Editing a minibinder against an OmpR/PhoB-type domain

The target was an OmpR/PhoB-type domain-containing protein from Actinomycetes, and the sequence may be just one domain of it. Its site combined a strand available for backbone pairing with a largely hydrophobic helical surface bordered by charged residues.

Target sequence: MRVRLLGALEVLDDDGAPVAVAGARVRALLAVLALQPGRLVPADRLVDALWEDGPPANAANALQTLVKRLRAALGRSGAVLWRDGGYVLGVERRRSTPTCSPH

Starting binder, 74 residues: MRIIMDLPVNKKLRLALEIEDGRVRIFVFPKSMSAREAIKKGYSLEMSIDEIEEVLKRNLSFYRLVVEKLREQQ

Here is the predicted structure of the unmutated complex.
Amino acid sequence: MRVRLLGALEVLDDDGAPVAVAGARVRALLAVLALQPGRLVPADRLVDALWEDGPPANAANALQTLVKRLRAALGRSGAVLWRDGGYVLGVERRRSTPTCSPH
Amino acid sequence: MRIIMDLPVNKKLRLALEIEDGRVRIFVFPKSMSAREAIKKGYSLEMSIDEIEEVLKRNLSFYRLVVEKLREQQ
């Protein structure tokens, strides 16, 4: 596993049903965020954890792509929030009123 | 949402992380047991954080973050 972060990762929704999270680096992103549930993890720390052999040239864009994939896997908005230069894993099952902006 | 991670430690031991409702619970258990069994039973081997860190040293990135979390929770 090029993520090399974990053996198995299982995500269950509030009803106990499995939620599929595809892609080794997307699963690694989730694992790192989940260690600090509800707390900000700075983007540079995520980059360092996800690209141990050195980040790609456009690490910020690569991270945004992984976050978009994670958000899609976990459901709608509010699962992964951008705040203050980092990302926060939302730990509550909460339905936000949809907004026009990504934040 | 409930997240369960099941991670190798060595030939004999595994480590599980359960994240639910903003809580991180961490279990160390024998390889013969599943992460779900350990979590359900509340079973964890009695190991100090220093002992866990020694066993995990060989795996750098994510396990270092796990050790940091364990120390934070004390």

All structures and binding effects described here were computed by a prediction model, not measured in a laboratory.

At the start, the binder's first strand paired with target Ala8, Glu10 and Leu12. Binder Phe62 and Leu65 lay against target Val32, while binder Glu68 and Glu72 formed salt bridges with target Arg45 and Arg39. Each round edited the incumbent, the best design so far, and was compared with it.

Round 1 made P8V, and predicted binding was greatly reduced. Binder Pro8, in the first strand, had only grazed target Gly7, and the variant could not be placed reliably. So faint a contact explained little, though proline's rigid backbone may have mattered.

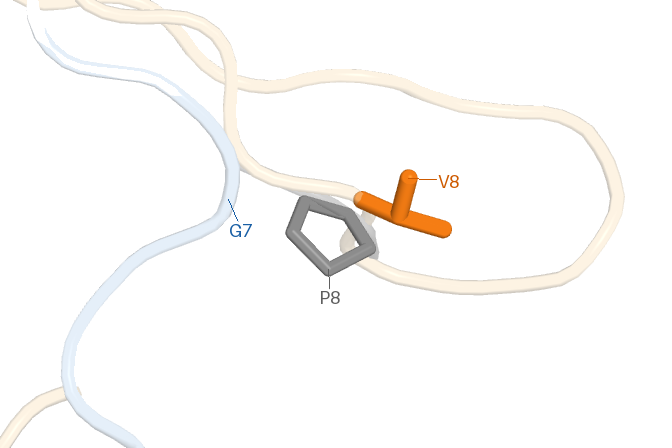
P8V overlaid on the earlier pose near target Gly7, with the old side chain gray, the new one orange and the target blue. Dashes in these pictures mark polar contacts in a single prediction; the text follows the consensus of the predictions, so the two can differ.

In round 2, F62W gave a better predicted binder, which became the incumbent. In the loop before the binder's third helix, Phe62 had touched target Leu5, Ala31, Val32 and Leu35; the larger tryptophan covered Ala28, Ala31 and Val32. The pose shifted, bringing binder Met1 onto target Leu30 and binder Ile3 onto Leu9 and Ala31, while binder Met5, Leu17 and Ile19 lost some packing. The gain may have reflected this resettling as much as the ring itself.

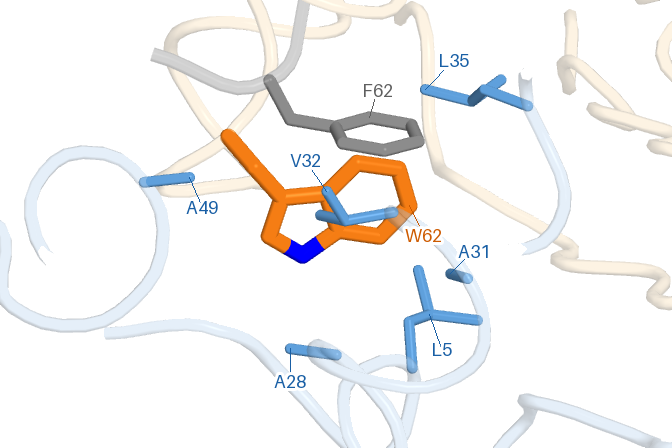
F62W among target Leu5, Ala28, Ala31, Val32 and Leu35.

Round 3 combined M1K and L7V, and predicted affinity fell sharply. Binder Met1 had rested on target Val11 and Leu30, whereas binder Leu7 had no stable contact. No dependable pose remained. A charged lysine plausibly suited that nonpolar patch poorly, but the edits were not separated.

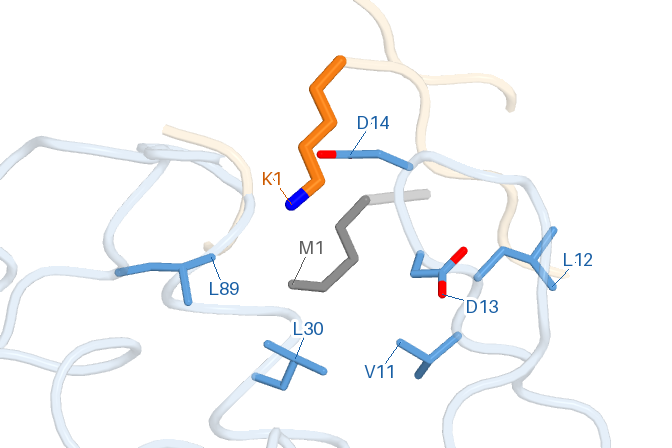
M1K overlaid on the earlier pose near target Val11, Asp14 and Leu30.

With R2P and L60M, round 4 ranked far lower. Binder Arg2 had shared a backbone hydrogen bond with target Leu12, while binder Leu60, in a loop, had no steady partner. The variant's placement was uncertain. Proline lacks an amide hydrogen and may have broken the strand pairing, although L60M could also have contributed.

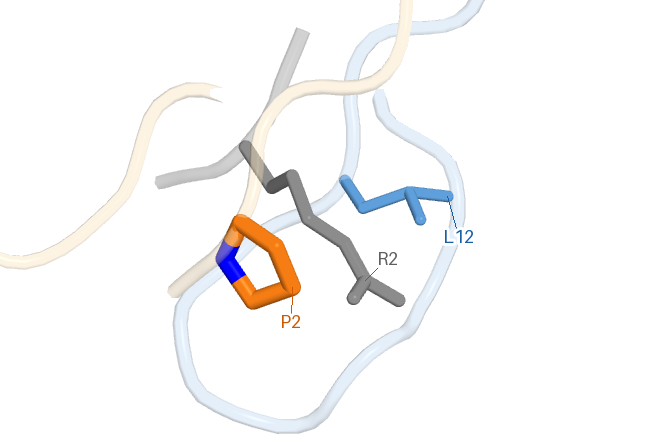
R2P overlaid on the earlier pose beside target Leu12.

Round 5, R58D with L60Q, was predicted to be severely damaging. Neither Arg58, in the binder's second helix, nor nearby Leu60 had held the target consistently, so lost contacts did not explain why the complex became uncertain.

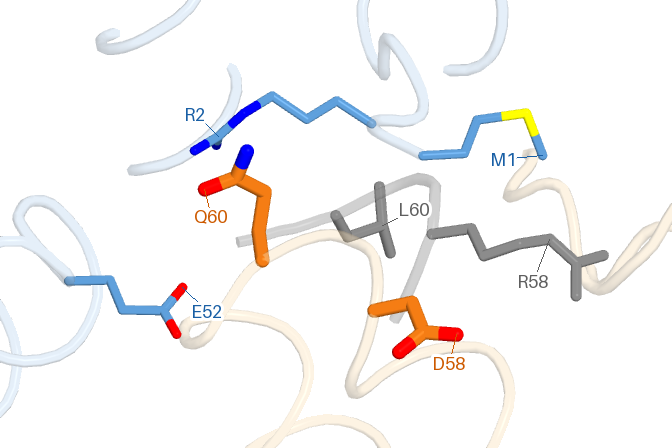
R58D and L60Q with target Met1, Arg2 and Glu52.

L56Q alone made a much poorer predicted binder in round 6. Leu56, in the binder's second helix, had no lasting target contact, yet no reliable pose survived. A polar glutamine may have disturbed hydrophobic packing within the binder.

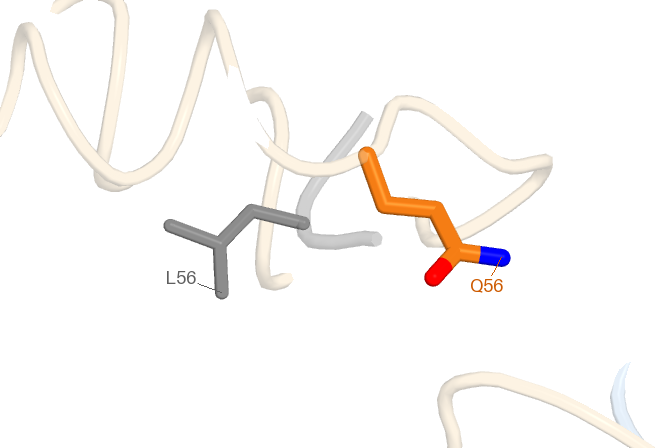
L56Q overlaid on the earlier pose, with no target residue near enough to draw.

Round 7 paired G42P with W62F, and predicted binding was strongly reduced. Binder Trp62 had covered target Ala28, Ala31 and Val32, while Gly42 sat in a binder loop without steady contact. The model could not settle on a pose. Proline may have strained that loop, but this round could not distinguish that from the effect of the smaller ring.

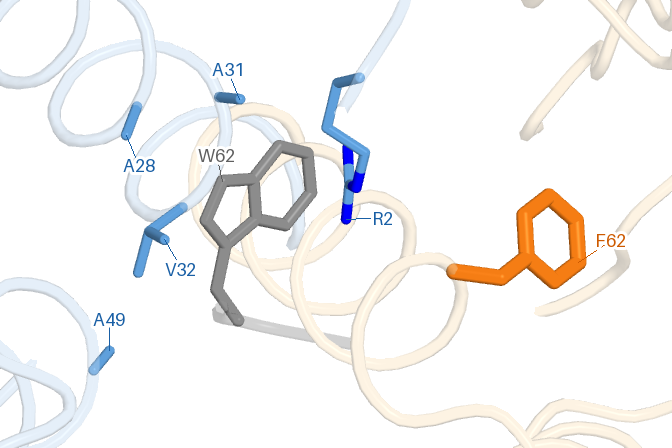
W62F overlaid on the earlier pose near target Ala28, Ala31 and Val32.

In round 8, D6E left predicted binding essentially unchanged and was not kept. Binder Asp6 had only brushed target Ala8 in the incumbent; glutamate made a backbone hydrogen bond with it, while binder Ile3 lost target Ala31. Main-chain pairing presumably had little use for a longer acidic side chain.

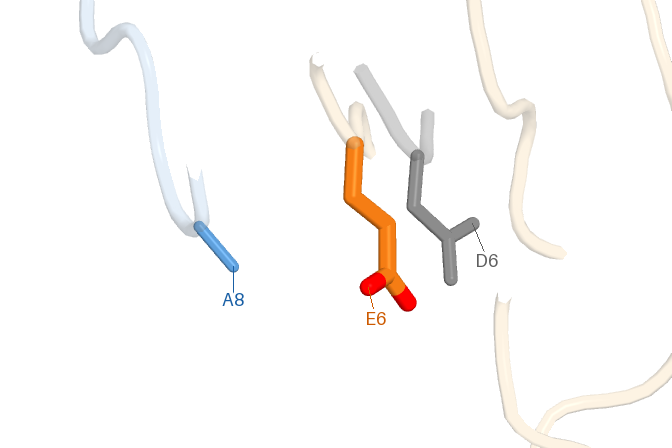
D6E beside target Ala8.

Round 9 introduced R58E and S61Y, and predicted affinity fell steeply. The binder's loop residue Ser61 had hydrogen-bonded to the backbone of target Ala49 and leaned on Glu52; binder Arg58 had no regular partner. No convincing pose emerged. Tyrosine may have been too bulky to replace serine, though the charge reversal was also a possible cause.

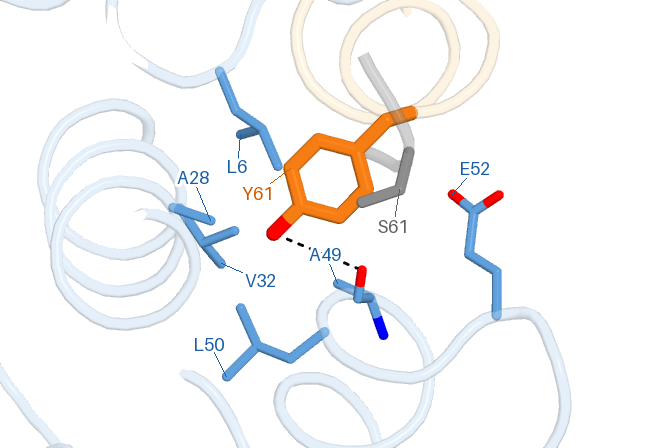
S61Y among target Val32, Ala49, Leu50 and Glu52.

I19V with L56R ranked far lower in round 10. Ile19, on the binder's second strand, had nestled against target Ala31, Ala34 and Leu35, and the variant had no trustworthy placement. Valine may have thinned that packing, but the earlier L56Q result suggested that losing binder Leu56 could have been enough.

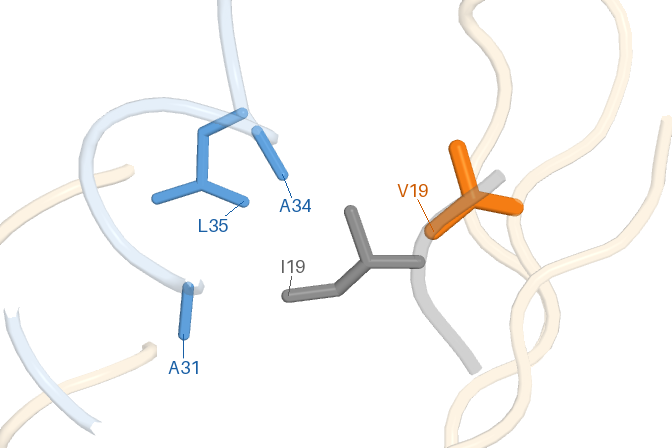
I19V overlaid on the earlier pose near target Ala31, Ala34 and Leu35.

Round 11 made K40R and W62F; predicted binding was improved, and both were carried forward. Binder Phe62 kept tryptophan's contacts with target Ala28, Ala31 and Val32, binder Leu60 gained target Leu5, and binder Ile3 lost Ala31. The new incumbent differed from the start only by K40R, which pointed to a benefit from arginine. That benefit had no direct contact to explain it, since neither residue at this first-helix position steadily touched the target.

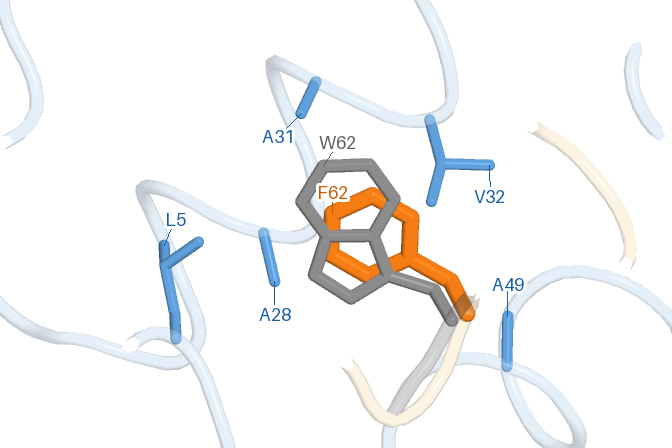
W62F among target Leu5, Ala28, Ala31 and Val32.

In round 12, M1Q with S61D was predicted to be highly damaging. Binder Met1 had covered target Val11 and Leu30, and binder Ser61 had bonded to the backbones of target Arg4 and Ala49. The pose became unreliable. Weaker hydrophobic packing by glutamine, or repulsion between aspartate and target Glu52, could have been responsible.

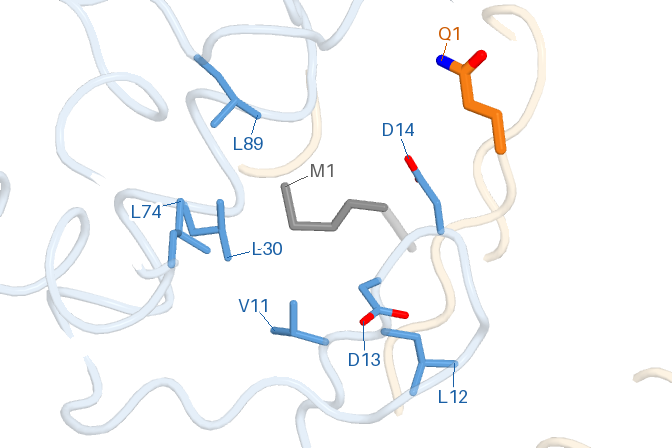
M1Q overlaid on the earlier pose near target Val11, Asp14 and Leu30.

Round 13, D6W with D21M, produced a far poorer predicted binder. Binder Trp6 kept the backbone bond to target Ala8 and added packing on Ala8, Leu9 and Glu10, while binder loop position 21 skimmed target Pro37 as before. Binder Gly22 gained a backbone bond to target Ala34, but binder Lys57 and Leu60 let go of target Arg4 and Leu5. Those losses may have outweighed the additions; neither edit was tested alone.

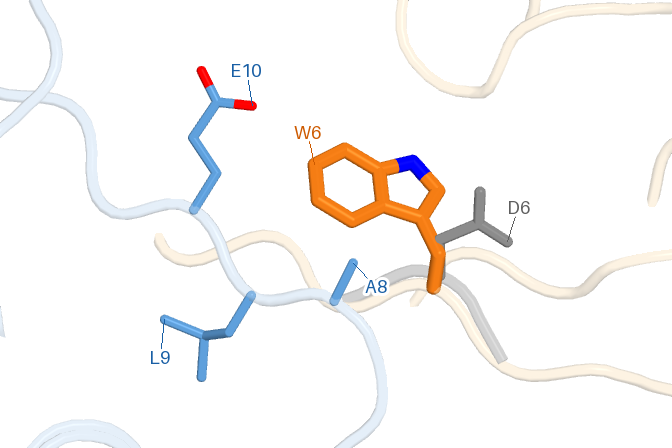
D6W against target Ala8, Leu9 and Glu10.

After M1A and R2Y in round 14, predicted affinity fell a long way. Binder Met1 had lain on target Val11 and Leu30, and binder Arg2 on Leu12, but the variant could not be positioned with confidence. Alanine probably lacked methionine's reach, though tyrosine may have shared the blame.

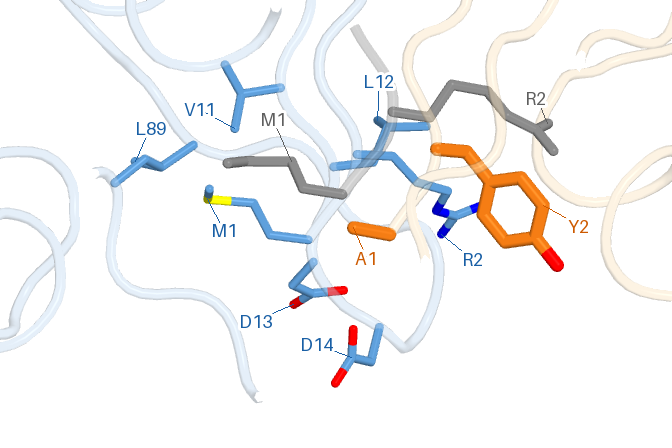
M1A and R2Y with target Val11, Leu12, Asp13 and Asp14.

Round 15 brought I26T and L65F, a pair that was predicted to be advantageous and entered the incumbent. In the binder's third helix, Leu65 had touched only target Val32; phenylalanine also reached Val41, Arg45 and Ala49. Binder Lys69 regained packing on target Leu35, albeit near the like charge of Arg39, and binder Glu72 recovered its salt bridge to Arg39. Position 26, in the binder's third strand, had no stable contact either way. The broader ring was thus the likelier contributor, though it was never isolated.

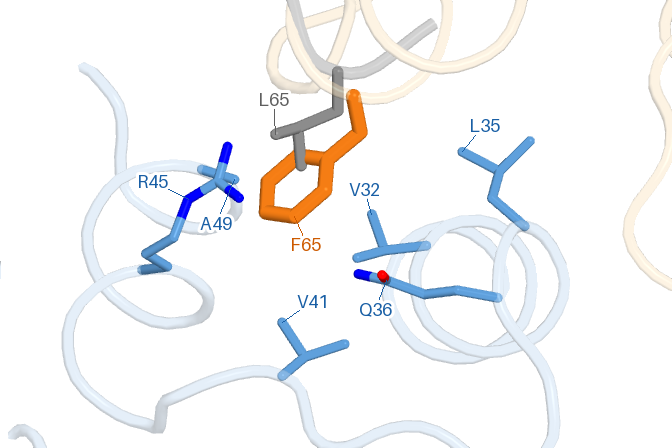
L65F among target Val32, Val41, Arg45 and Ala49.

R58K and V66I were predicted to be tolerated in round 16, ranking about level, so the incumbent stayed. Binder position 58 lost a glancing contact with target Arg4, and position 66 remained at the fringe of target Leu35. Target Arg39 lost both its salt bridge with binder Glu72 and its closeness to binder Lys69, changes that may have offset each other.

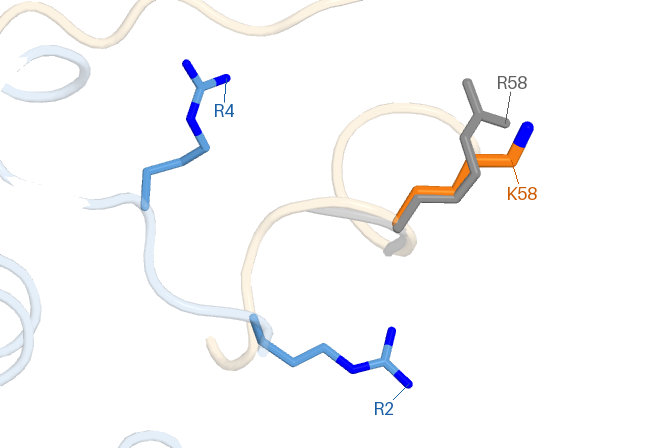
R58K near target Arg2 and Arg4.

Round 17 made R36K, which left predicted binding about unchanged and was not adopted. Arg36, in the binder's first helix, had formed a salt bridge with target Glu10, which the shorter lysine scarcely reached. The bridge from binder Glu72 to target Arg39 also went, suggesting that neither was essential.

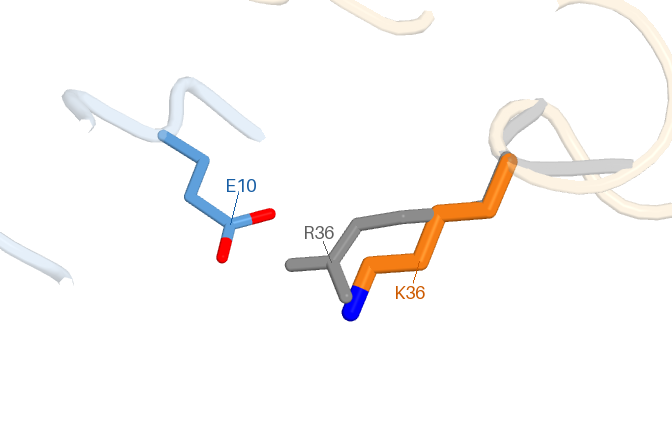
R36K beside target Glu10.

The best design overall came from round 15. It carried I26T, K40R and L65F, had a confidently modelled interface and ranked far higher than the start.

Final binder: MRIIMDLPVNKKLRLALEIEDGRVRTFVFPKSMSAREAIRKGYSLEMSIDEIEEVLKRNLSFYRFVVEKLREQQ

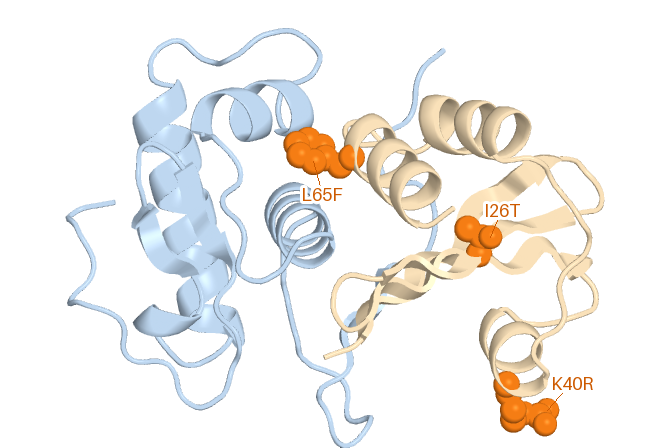
The final complex, with the target pale blue, the binder pale orange and the side chains changed by I26T, K40R and L65F as orange spheres.

For this target, the predictions favored a binder strand whose positions 2, 4 and 6 paired with the backbone of target Leu12, Glu10 and Ala8, with hydrophobic binder Met1, Ile3 and Met5 covering target Leu9, Val11 and Leu30. On the helical surface they favored aromatic rings around target Val32: phenylalanine or tryptophan at binder position 62 and, probably, phenylalanine at 65. Binder Ile19 added nonpolar packing on target Ala34 and Leu35, and the small, polar Ser61 bonded to target Ala49. Binder Glu68 retained its salt bridge to target Arg45, whereas those from binder Arg36 and Glu72 appeared dispensable.

The predictions also favored keeping binder Pro8, Arg40 and Leu56, despite little or no target contact. On the weaker evidence of paired edits, they argued against polar or short side chains at binder position 1, proline at 2 or 42, acids at 58, and bulky or acidic residues at 61.